# Editing an antibody Fv against a bacterial MmcQ/YjbR family DNA-binding protein

Target: MPLSFADVREMALALPGVGEGTSYGTPALKLGKKMLARLKEDGETLVIKLGFDERDMLMEAAPESFFITEHYRAYPYVLVRLAHVHPPTLRRLIEQAWREAAPKRLLQAFEGRGSASPKAGAAPLRRSRVRRPCAG

Starting heavy (HC) and light (LC) chains, each numbered sequentially: VH: QVQLQESGPGLVAPSQSLSITCTVSGFTEVFYIDNWVRQPPGKGLEWLGMIYGNGTTKYNSALKSRLSISKDNSKSQVFLKMNSLHTDDTARYYCARTGRDYRVYWGQGTTVTVSS VL: DIVLTQSPASLSASVGETVTITCRASGNIGISLAWYQQKQGKSPQLLVYYASYLADGVPSRFSGSGSGTQYSLKINSLQPDDFGSYYCQHTAGVRTFGGGTKLEIK

Modelled complex:
């Protein structure tokens, strides 16, 4: 099912300190001056900050959702097809980009609230058994 | 264990203001969105507004001129204020938090009666 | 503002039956639709998010479908615990609820 940038905005605004601005003439989600993600000019592709090793793993596991172009080979970002990406996966990637960008004082404010996230053992995604609407 | 608890005035006179506090405990995630929802007796759910983790708010457009949502992160509290009350504002008022992985935690709700 | 129209407003059914509840949006909302269940005297509980994904702990006999402006919640093999009210909700931008569907035991 196709997500839109409005869905990305909803996910990102749920995180402390995140604001919306622009980068390269398109909407971007930022923590202070640090870009977490931006929409590509096609309106369908999200550029999100992600380390090289994790990017390679996602591209191998879900090539329909994650890719790069030659331009991004040397930069720690992954391109996401919003029409195909699983929404819980995108939420987790946006949170990870936030954690990597967050200043130490902001992270420490959340450590007392259990920063040891339950990301380990994430449940398998459960789609309803009725016809999948996003098979397209 | 995550718990949300609404605390409100119970009985309020027409034309006065309503203030409800939602206190959240046991919540340890950085990702969350808070909503206020009400339900008049015998009627359906009505969304009032929300506040994002970053502090941005959105409101039900029909009620926006009378609503204000704010929060105090140091106290894990979210606040609803509604001005210019009518008897039609009698309802059970809920706060709800959506965390990571689309888990939604609801308070028990608090009943507010608007009557002279 | 998006208006959500649920039908039917009320429905009687027996244990073991299959029922379908519908929600129509006044404009295109894509997959940004949730379904909630509310049992008498209790707080609402999320059943489905993004039109078709089951919330954690929801039995597989529940299923959601639809996109754009037309959505359905299907409940197979009704159990006694399934009777109550059901609401759809727009989940991006404003968070409007539908009018609700009361599911009663026949």
């Amino acid at each position: 099912m196709p997500l839109s940038f409005a869905d990305v905005r909803e996910m990102a605004l749920a995180l402390p300190g995140v604001g919306e601005g622009t980068s390269y003439g398109t909407p971007a989600l930022k923590l202070g001056k640090k870009m977490l993600a931006r929409l590509k000019e096609d309106g369908e592709t999200l550029v999100i900050k992600l380390g090289f090793d994790e990017r390679d793993m996602l591209m191998e596991a879900a090539p329909e959702s994650f890719f790069i172009t030659e331009h991004y080979r040397a930069y720690p970002y992954v391109l996401v097809r919003l029409a195909h990406v699983h929404p819980p996966t995108l939420r987790r990637l946006i949170e990870q980009a936030w954690r990597e960008a967050a200043p130490k004082r902001l992270l420490q404010a959340f450590e007392g609230r259990g920063s040891a996230s339950p990301k380990a053992g994430a449940a398998p995604l459960r789609r309803s058994r009725v016809r999948r609407p996003c098979a397209g | 264990q995550v718990q949300l608890q609404e605390s409100g005035p119970g009985l309020v006179a027409p034309s006065q203001s309503l203030s409800i506090t939602c206190t959240v405990s046991g919540f340890t995630e950085v990702f969350y969105i808070d909503n206020w929802v009400r339900q008049p007796p015998g009627k359906g759910l009505e969304w009032l507004g929300m506040i994002y983790g970053n502090g941005t708010t959105k409101y039900n457009s029909a009620l926006k001129s009378r609503l204000s949502i704010s929060k105090d992160n140091s106290k894990s509290q979210v606040f609803l204020k509604m001005n210019s009350l009518h008897t039609d504002d009698t309802a059970r008022y809920y706060c709800a938090r959506t965390g990571r992985d689309y888990r939604v935690y609801w308070g028990q709700g608090t009943t507010v009666t608007v009557s002279s | 503002d998006i208006v959500l129209t649920q039908s039917p407003a009320s429905l009687s059914a027996s244990v073991g039956e299959t029922v379908t509840i519908t929600c129509r949006a006044s404009g295109n909302i894509g997959i940004s639709l949730a379904w909630y269940q509310q049992k008498q005297g209790k707080s609402p509980q999320l059943l489905v998010y993004y039109a078709s994904y089951l919330a954690d702990g929801v039995p597989s006999r529940f299923s959601g479908s639809g996109s754009g402006t037309q959505y359905s919640l299907k409940i197979n093999s009704l159990q006694p615990d399934d009777f109550g009210s059901y609401y759809c909700q727009h989940t991006a931008g404003v968070r409007t609820f539908g009018g609700g569907t009361k599911l009663e035991i026949k």

All structures and effects on binding are computed predictions, not measurements.

## HC p.Tyr52Leu, HC p.Arg100Leu, LC p.Ile31Phe

Q: HC Tyr52 lies against the target's Glu10 and Leu13, HC Arg100 pairs with its Glu95, and LC Ile31 covers its Met1 and Leu3. Can all three change?

A: The candidate is expected to hurt badly and has no reliable placement, so blame cannot be assigned. The starting design remains the current lead.

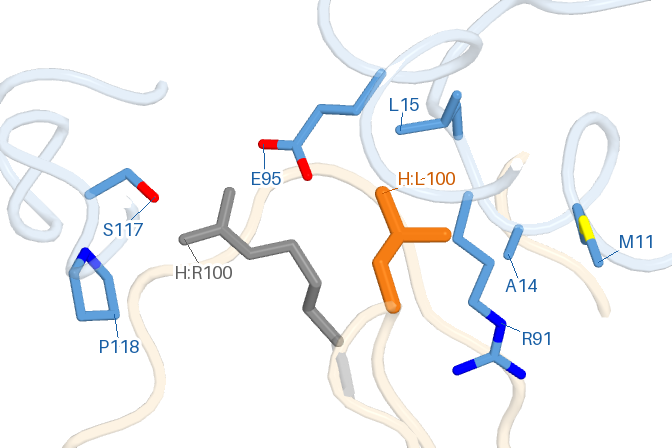
HC p.Arg100Leu overlaid on the earlier pose near Arg91 and Glu95, with the old side chain gray, the new orange and target residues blue. Here and below, any dashes link polar atoms that lie close in one sampled model; a bond that most other predictions lack is treated as absent in the text.

## HC p.Thr28Asp, HC p.Tyr32Met, LC p.Ser52Asp

Q: HC Thr28 touches target Gly114, while HC Tyr32 and LC Ser52 make backbone hydrogen bonds to target Ala14 and Ser128, respectively. How do these edits fare?

A: They come out far ahead in the prediction, and all are carried forward. HC Met32 keeps the backbone bond and reaches target Phe110, HC Asp28 grazes target Arg113, and LC Asp52 has no lasting contact. Methionine's flexible, nonpolar chain may suit the aromatic ring, though no edit is isolated.

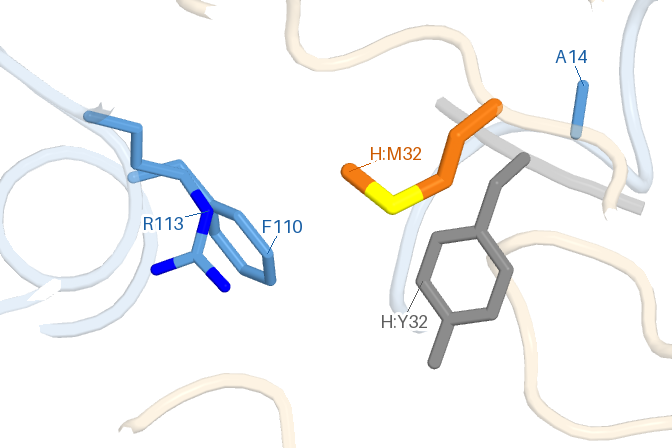
HC p.Tyr32Met with target Ala14, Phe110 and Arg113.

## HC p.Phe31Tyr, HC p.Asp101Val, LC p.Tyr50Asp

Q: HC Phe31 nestles among target Met11, Ala14, Leu15 and Arg91. HC Asp101 skims target Arg91 and Arg92, and LC Tyr50 covers target Leu3, Asp7, Met11 and Pro87. What do the replacements bring?

A: They are predicted to be damaging. HC Tyr31 loses Arg91, HC Val101 disengages, and LC Asp50 trades broad packing for an Arg91 salt bridge, which may be poor compensation.

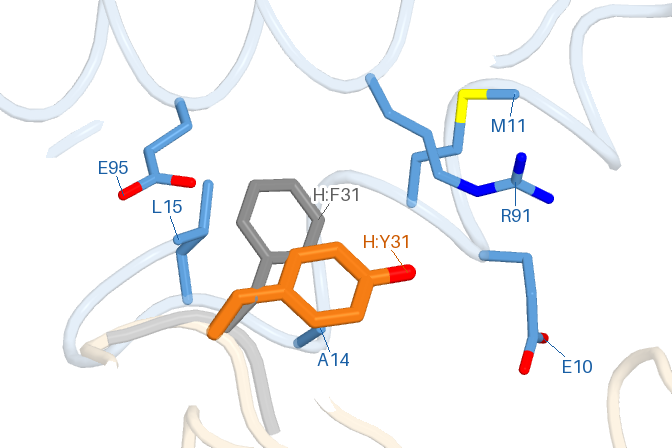
HC p.Phe31Tyr with target Met11, Ala14, Leu15 and Arg91.

## HC p.Gly26Ile, LC p.Tyr49Glu, LC p.Thr91Glu

Q: HC Gly26, framework residue LC Tyr49 and LC Thr91 only brush target Gly114, Pro88 and Glu10, respectively. Is there room for change here?

A: This candidate falls far behind in the prediction. LC Glu49 forms a salt bridge with target Arg91, but the binder shifts, pulling HC Val30 off target Glu95 and Trp98, and HC Phe31 off target Met11. That lost packing probably outweighs the charge pair.

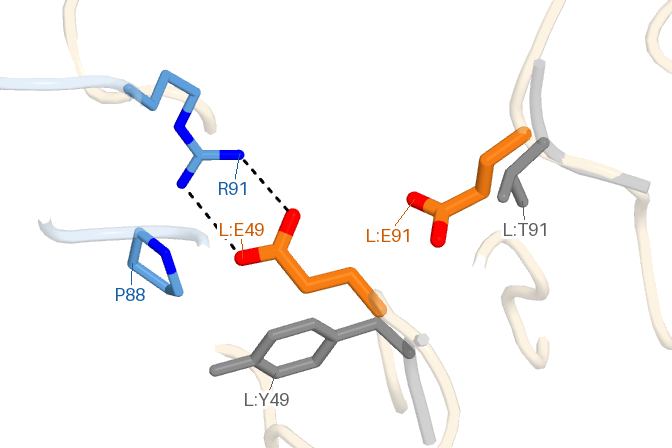
LC p.Tyr49Glu and LC p.Thr91Glu with target Pro88 and Arg91.

## HC p.Val30Arg, HC p.Tyr102Val

Q: HC Val30, in CDR-H1, sits among target Leu15, Glu95, Trp98, Arg99 and Phe110. HC Tyr102, in CDR-H3, rests on target Pro87, Pro88 and Arg91. What if one grows and the other shrinks?

A: The pair is expected to hurt greatly, and the complex cannot be modelled with confidence. Arginine may be too large for valine's niche, though either edit could be responsible.

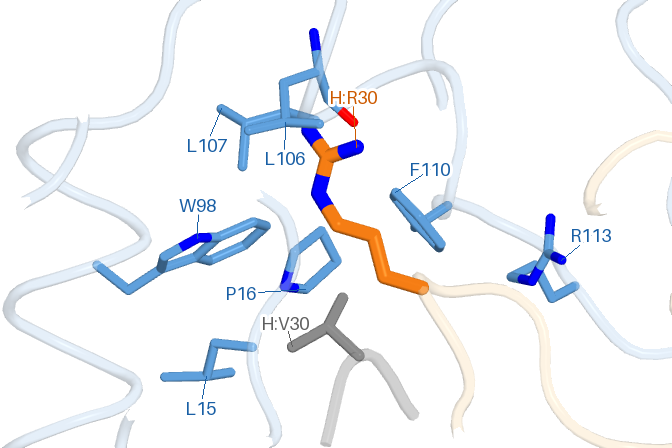
HC p.Val30Arg overlaid on the earlier pose near target Leu15, Trp98 and Phe110.

## HC p.Tyr102Glu, LC p.Gly93Ile

Q: HC Tyr102 lies along target Pro87, Pro88 and Arg91, and the backbone of LC Gly93 bonds to target Glu10. Do an acid and a branched side chain suit these spots?

A: The prediction puts them behind. HC Glu102 leaves the prolines and forms a salt bridge with Arg91, while LC Ile93 keeps the backbone bond. These contacts do not clearly explain the decline.

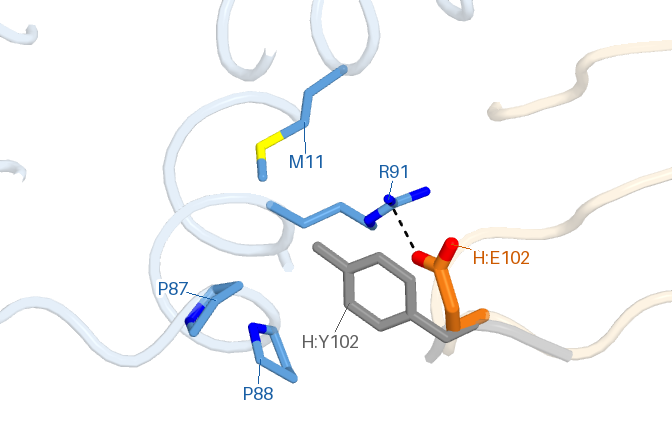
HC p.Tyr102Glu with target Pro87, Pro88 and Arg91.

## HC p.Val30Ile, HC p.Tyr52Met

Q: HC Val30 adjoins target Trp98 and Phe110, and HC Tyr52 touches target Leu13 and hydrogen-bonds to Glu10. Will other hydrophobic residues serve?

A: They are predicted to be severely damaging, leaving the binder's position uncertain. Methionine lacks tyrosine's ring and hydroxyl, and even isoleucine might crowd valine's niche.

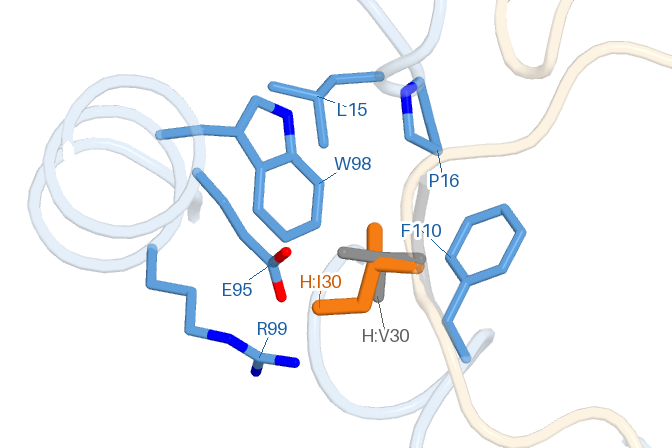
HC p.Val30Ile overlaid on the earlier pose near target Leu15, Trp98 and Phe110.

## LC p.Gly30Asn, LC p.Tyr50Val, LC p.Gly93Leu

Q: LC Gly30 has no regular partner, LC Tyr50 spans target Leu3, Asp7, Met11 and Pro87, and LC Gly93 bonds to target Glu10. What follows from replacing them?

A: The candidate comes out far behind, with no dependable predicted pose. Valine probably cannot cover the tyrosine's patch, and replacing glycines may strain the loops.

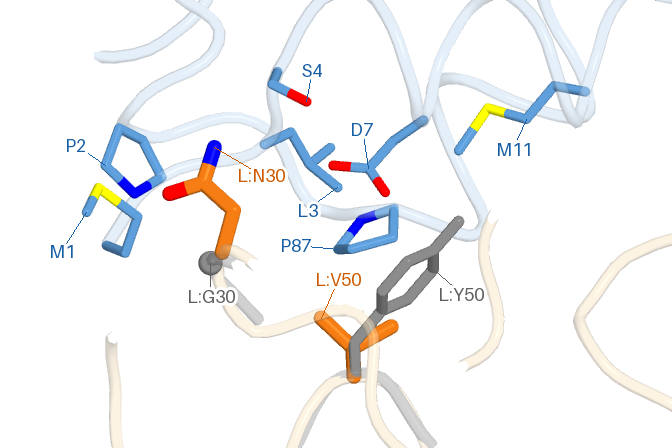
LC p.Tyr50Val and LC p.Gly30Asn overlaid on the earlier pose near target Met1, Leu3, Met11 and Pro87.

## HC p.Arg100Leu, HC p.Tyr102Asn

Q: In the current lead, HC Arg100 only skims target Arg91 and Glu95, while HC Tyr102 meets target Pro87, Pro88 and Arg91. How does a smaller, uncharged pair do?

A: It is predicted to be advantageous and joins the current lead. HC Leu100 settles against Arg91 and Glu95, and its backbone hydrogen-bonds to Arg91, as do HC Asn102 and LC Tyr50. Nonpolar contact along arginine's stem and neutral partners for its tip plausibly help. The first candidate also carried HC Leu100, so leucine's value may depend on the accompanying edits.

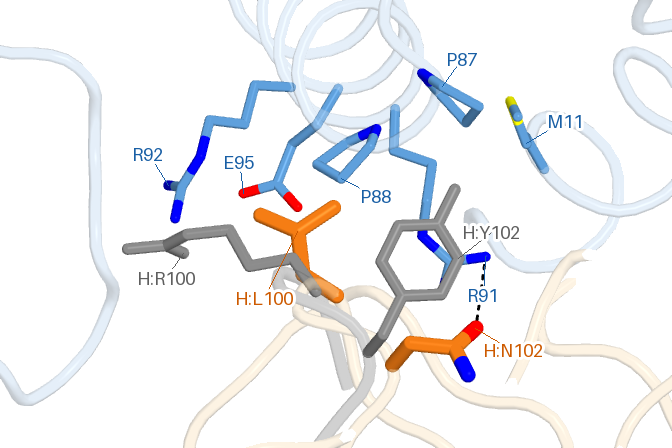
HC p.Arg100Leu and HC p.Tyr102Asn with target Pro88, Arg91 and Glu95.

## HC p.Asn102Asp, LC p.Ile31Leu, LC p.Tyr49Asn

Q: HC Asn102 bonds to target Arg91, LC Ile31 covers target Met1, Pro2 and Leu3, and LC Tyr49 grazes target Pro88. What do these edits change?

A: They are expected to hurt. HC Asp102 gains a salt bridge, but HC Gly99 loses its backbone bond to Arg91. LC Leu31 keeps only Met1, and LC Asn49 loses touch. Thinner packing may contribute.

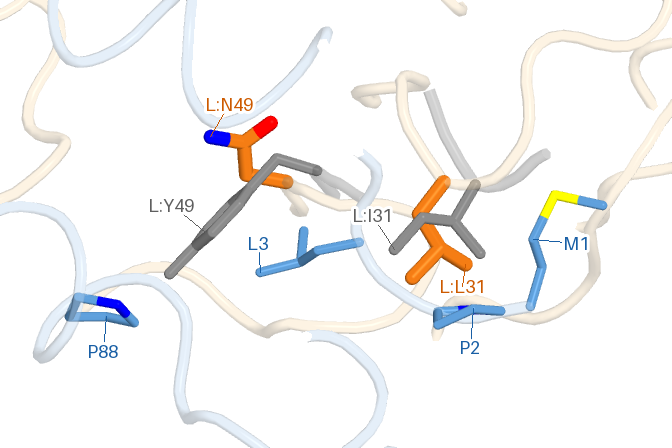
LC p.Ile31Leu and LC p.Tyr49Asn with target Met1, Pro2, Leu3 and Pro88.

## HC p.Asn54Gly, HC p.Thr57Lys

Q: HC Asn54, in CDR-H2, touches target Leu13 and Val18 and bonds to both backbones. HC Thr57 has no steady partner. Can glycine and lysine stand in?

A: The prediction places them far behind. HC Gly54 bonds to the backbone of target Leu13 and Leu15 but loses Val18, HC Gly53 releases Leu13, and HC Lys57 finds no partner. Asparagine's side chain may anchor this loop.

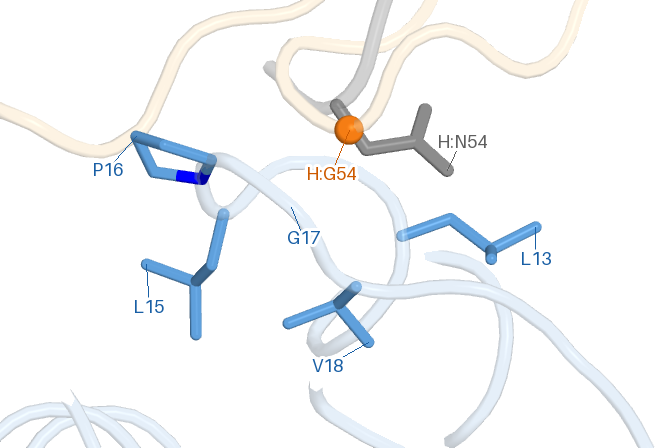
HC p.Asn54Gly with target Leu13, Leu15 and Val18.

## HC p.Val30Pro, HC p.Asn54Gly

Q: HC Val30 contacts target Glu95, Trp98 and Phe110, and HC Asn54 holds target Leu13 and Val18. What happens with proline and glycine?

A: Heavy damage is predicted, and no credible pose emerges. Proline may distort CDR-H1, while glycine again removes the amide that bonds to Val18.

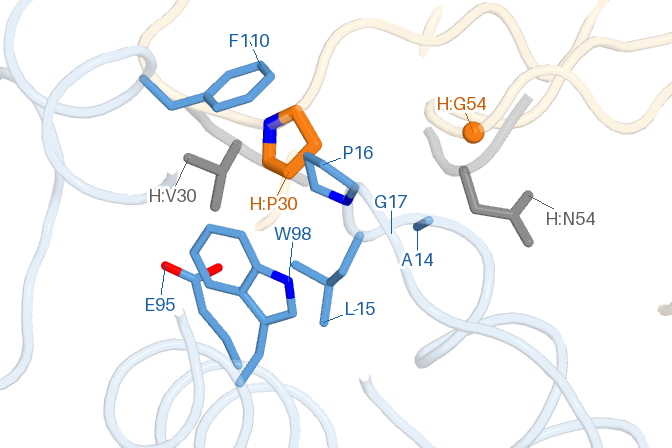
HC p.Val30Pro and HC p.Asn54Gly overlaid on the earlier pose near target Leu15, Trp98 and Phe110.

## HC p.Val30Lys, HC p.Asn54Trp, LC p.Arg95Thr

Q: HC Val30 meets target Trp98, HC Asn54 meets target Val18, and LC Arg95 forms a salt bridge with target Glu10. How does this set compare?

A: It is expected to hurt sharply, with the binding arrangement unresolved. Lysine and tryptophan may overfill their sites, and threonine cannot form the salt bridge.

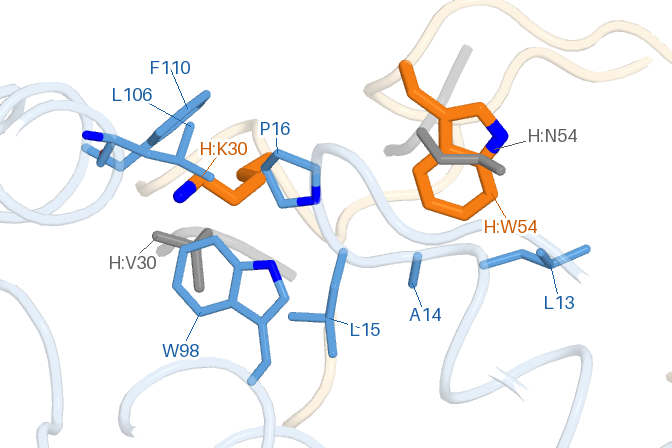
HC p.Asn54Trp and HC p.Val30Lys overlaid on the earlier pose near target Leu13, Trp98 and Phe110.

## HC p.Phe31Ser, HC p.Leu100Arg, LC p.Tyr50Phe

Q: HC Phe31 sits against target Met11, Ala14 and Leu15, while HC Leu100 and LC Tyr50 both bond to target Arg91. What is the effect of editing all three?

A: The candidate trails badly in the prediction and cannot be reliably placed. Earlier leads accommodated HC Arg100, so suspicion falls more on the lost HC Phe31 ring or LC Tyr50 hydroxyl.

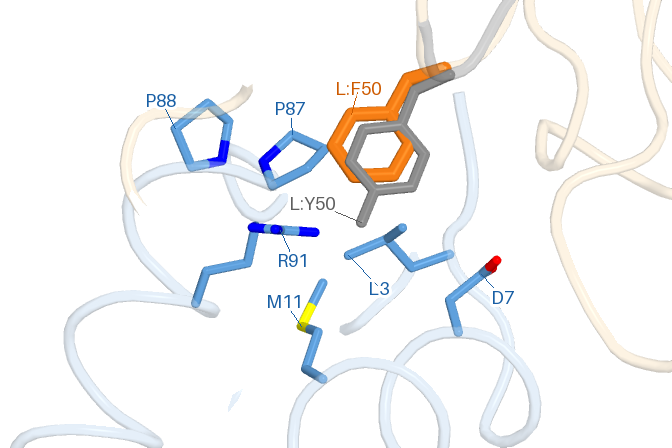
LC p.Tyr50Phe overlaid on the earlier pose near target Leu3, Pro87 and Arg91.

## HC p.Asp28Ser, LC p.Ala92Pro

Q: HC Asp28 just reaches target Gly114, and LC Ala92 brushes target Ala6 and Glu10. Do these edge positions matter?

A: The edits are predicted to be tolerated, with no clear gain, and are not kept. HC Ser28 grazes target Phe110 and Arg113, and LC Pro92 presses against target Ala6, Asp7 and Glu10. Losing the HC Leu100 bond to target Arg91 may offset this.

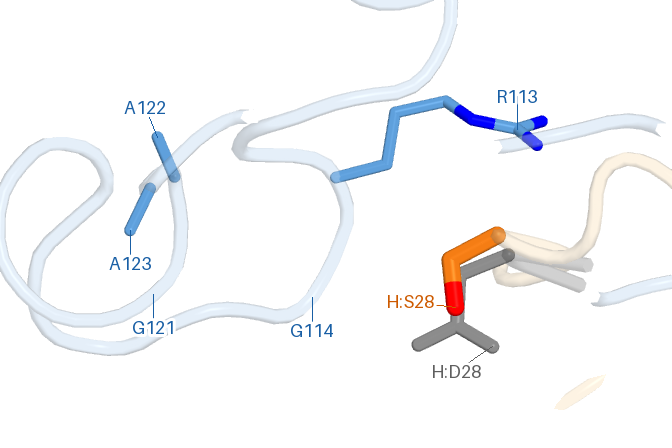
HC p.Asp28Ser with target Arg113 and Gly114.

## What the target wants

The best design, predicted to be far ahead of the start and with a confidently modelled interface, carries HC p.Thr28Asp, HC p.Tyr32Met, HC p.Arg100Leu, HC p.Tyr102Asn and LC p.Ser52Asp.

Final sequence: VH: QVQLQESGPGLVAPSQSLSITCTVSGFDEVFMIDNWVRQPPGKGLEWLGMIYGNGTTKYNSALKSRLSISKDNSKSQVFLKMNSLHTDDTARYYCARTGLDNRVYWGQGTTVTVSS VL: DIVLTQSPASLSASVGETVTITCRASGNIGISLAWYQQKQGKSPQLLVYYADYLADGVPSRFSGSGSGTQYSLKINSLQPDDFGSYYCQHTAGVRTFGGGTKLEIK

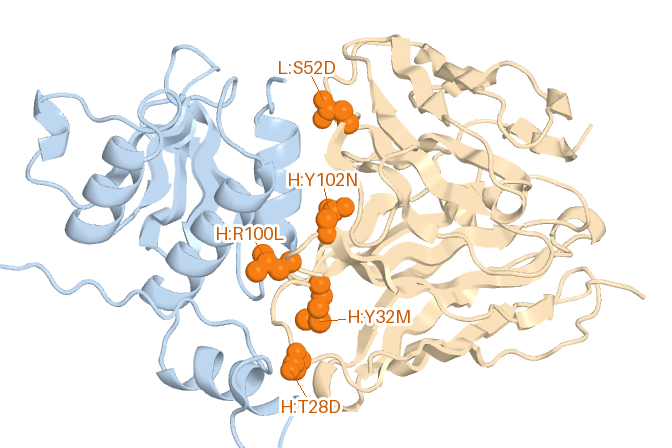
The final complex, with the target pale blue, the binder pale orange and side chains that differ from the start as orange spheres.

Edits always came in groups, so preferences at single positions are inferences. The predictions favor compact HC Val30 against target Trp98 and Phe110, aromatic HC Phe31 against target Met11, Ala14 and Leu15, and HC Met32 bonded to the Ala14 backbone. LC Ile31 and LC Tyr50 supply packing around target Leu3.

Among polar contacts, they favor the HC Asn54 amide at target Val18, the HC Tyr52 hydroxyl and LC Arg95 charge at target Glu10, and acidic HC Asp101 at target Arg92. Target Arg91 appears best served by neutral hydrogen bonds and packing from HC Gly99, HC Leu100, HC Asn102 and LC Tyr50.

The predictions argue against adding acids for Arg91, since every candidate that gained that salt bridge fell behind. They also discourage replacing HC Val30, HC Phe31, HC Tyr52, HC Asn54 or LC Tyr50, whereas peripheral HC position 28 and LC position 92 appear more forgiving.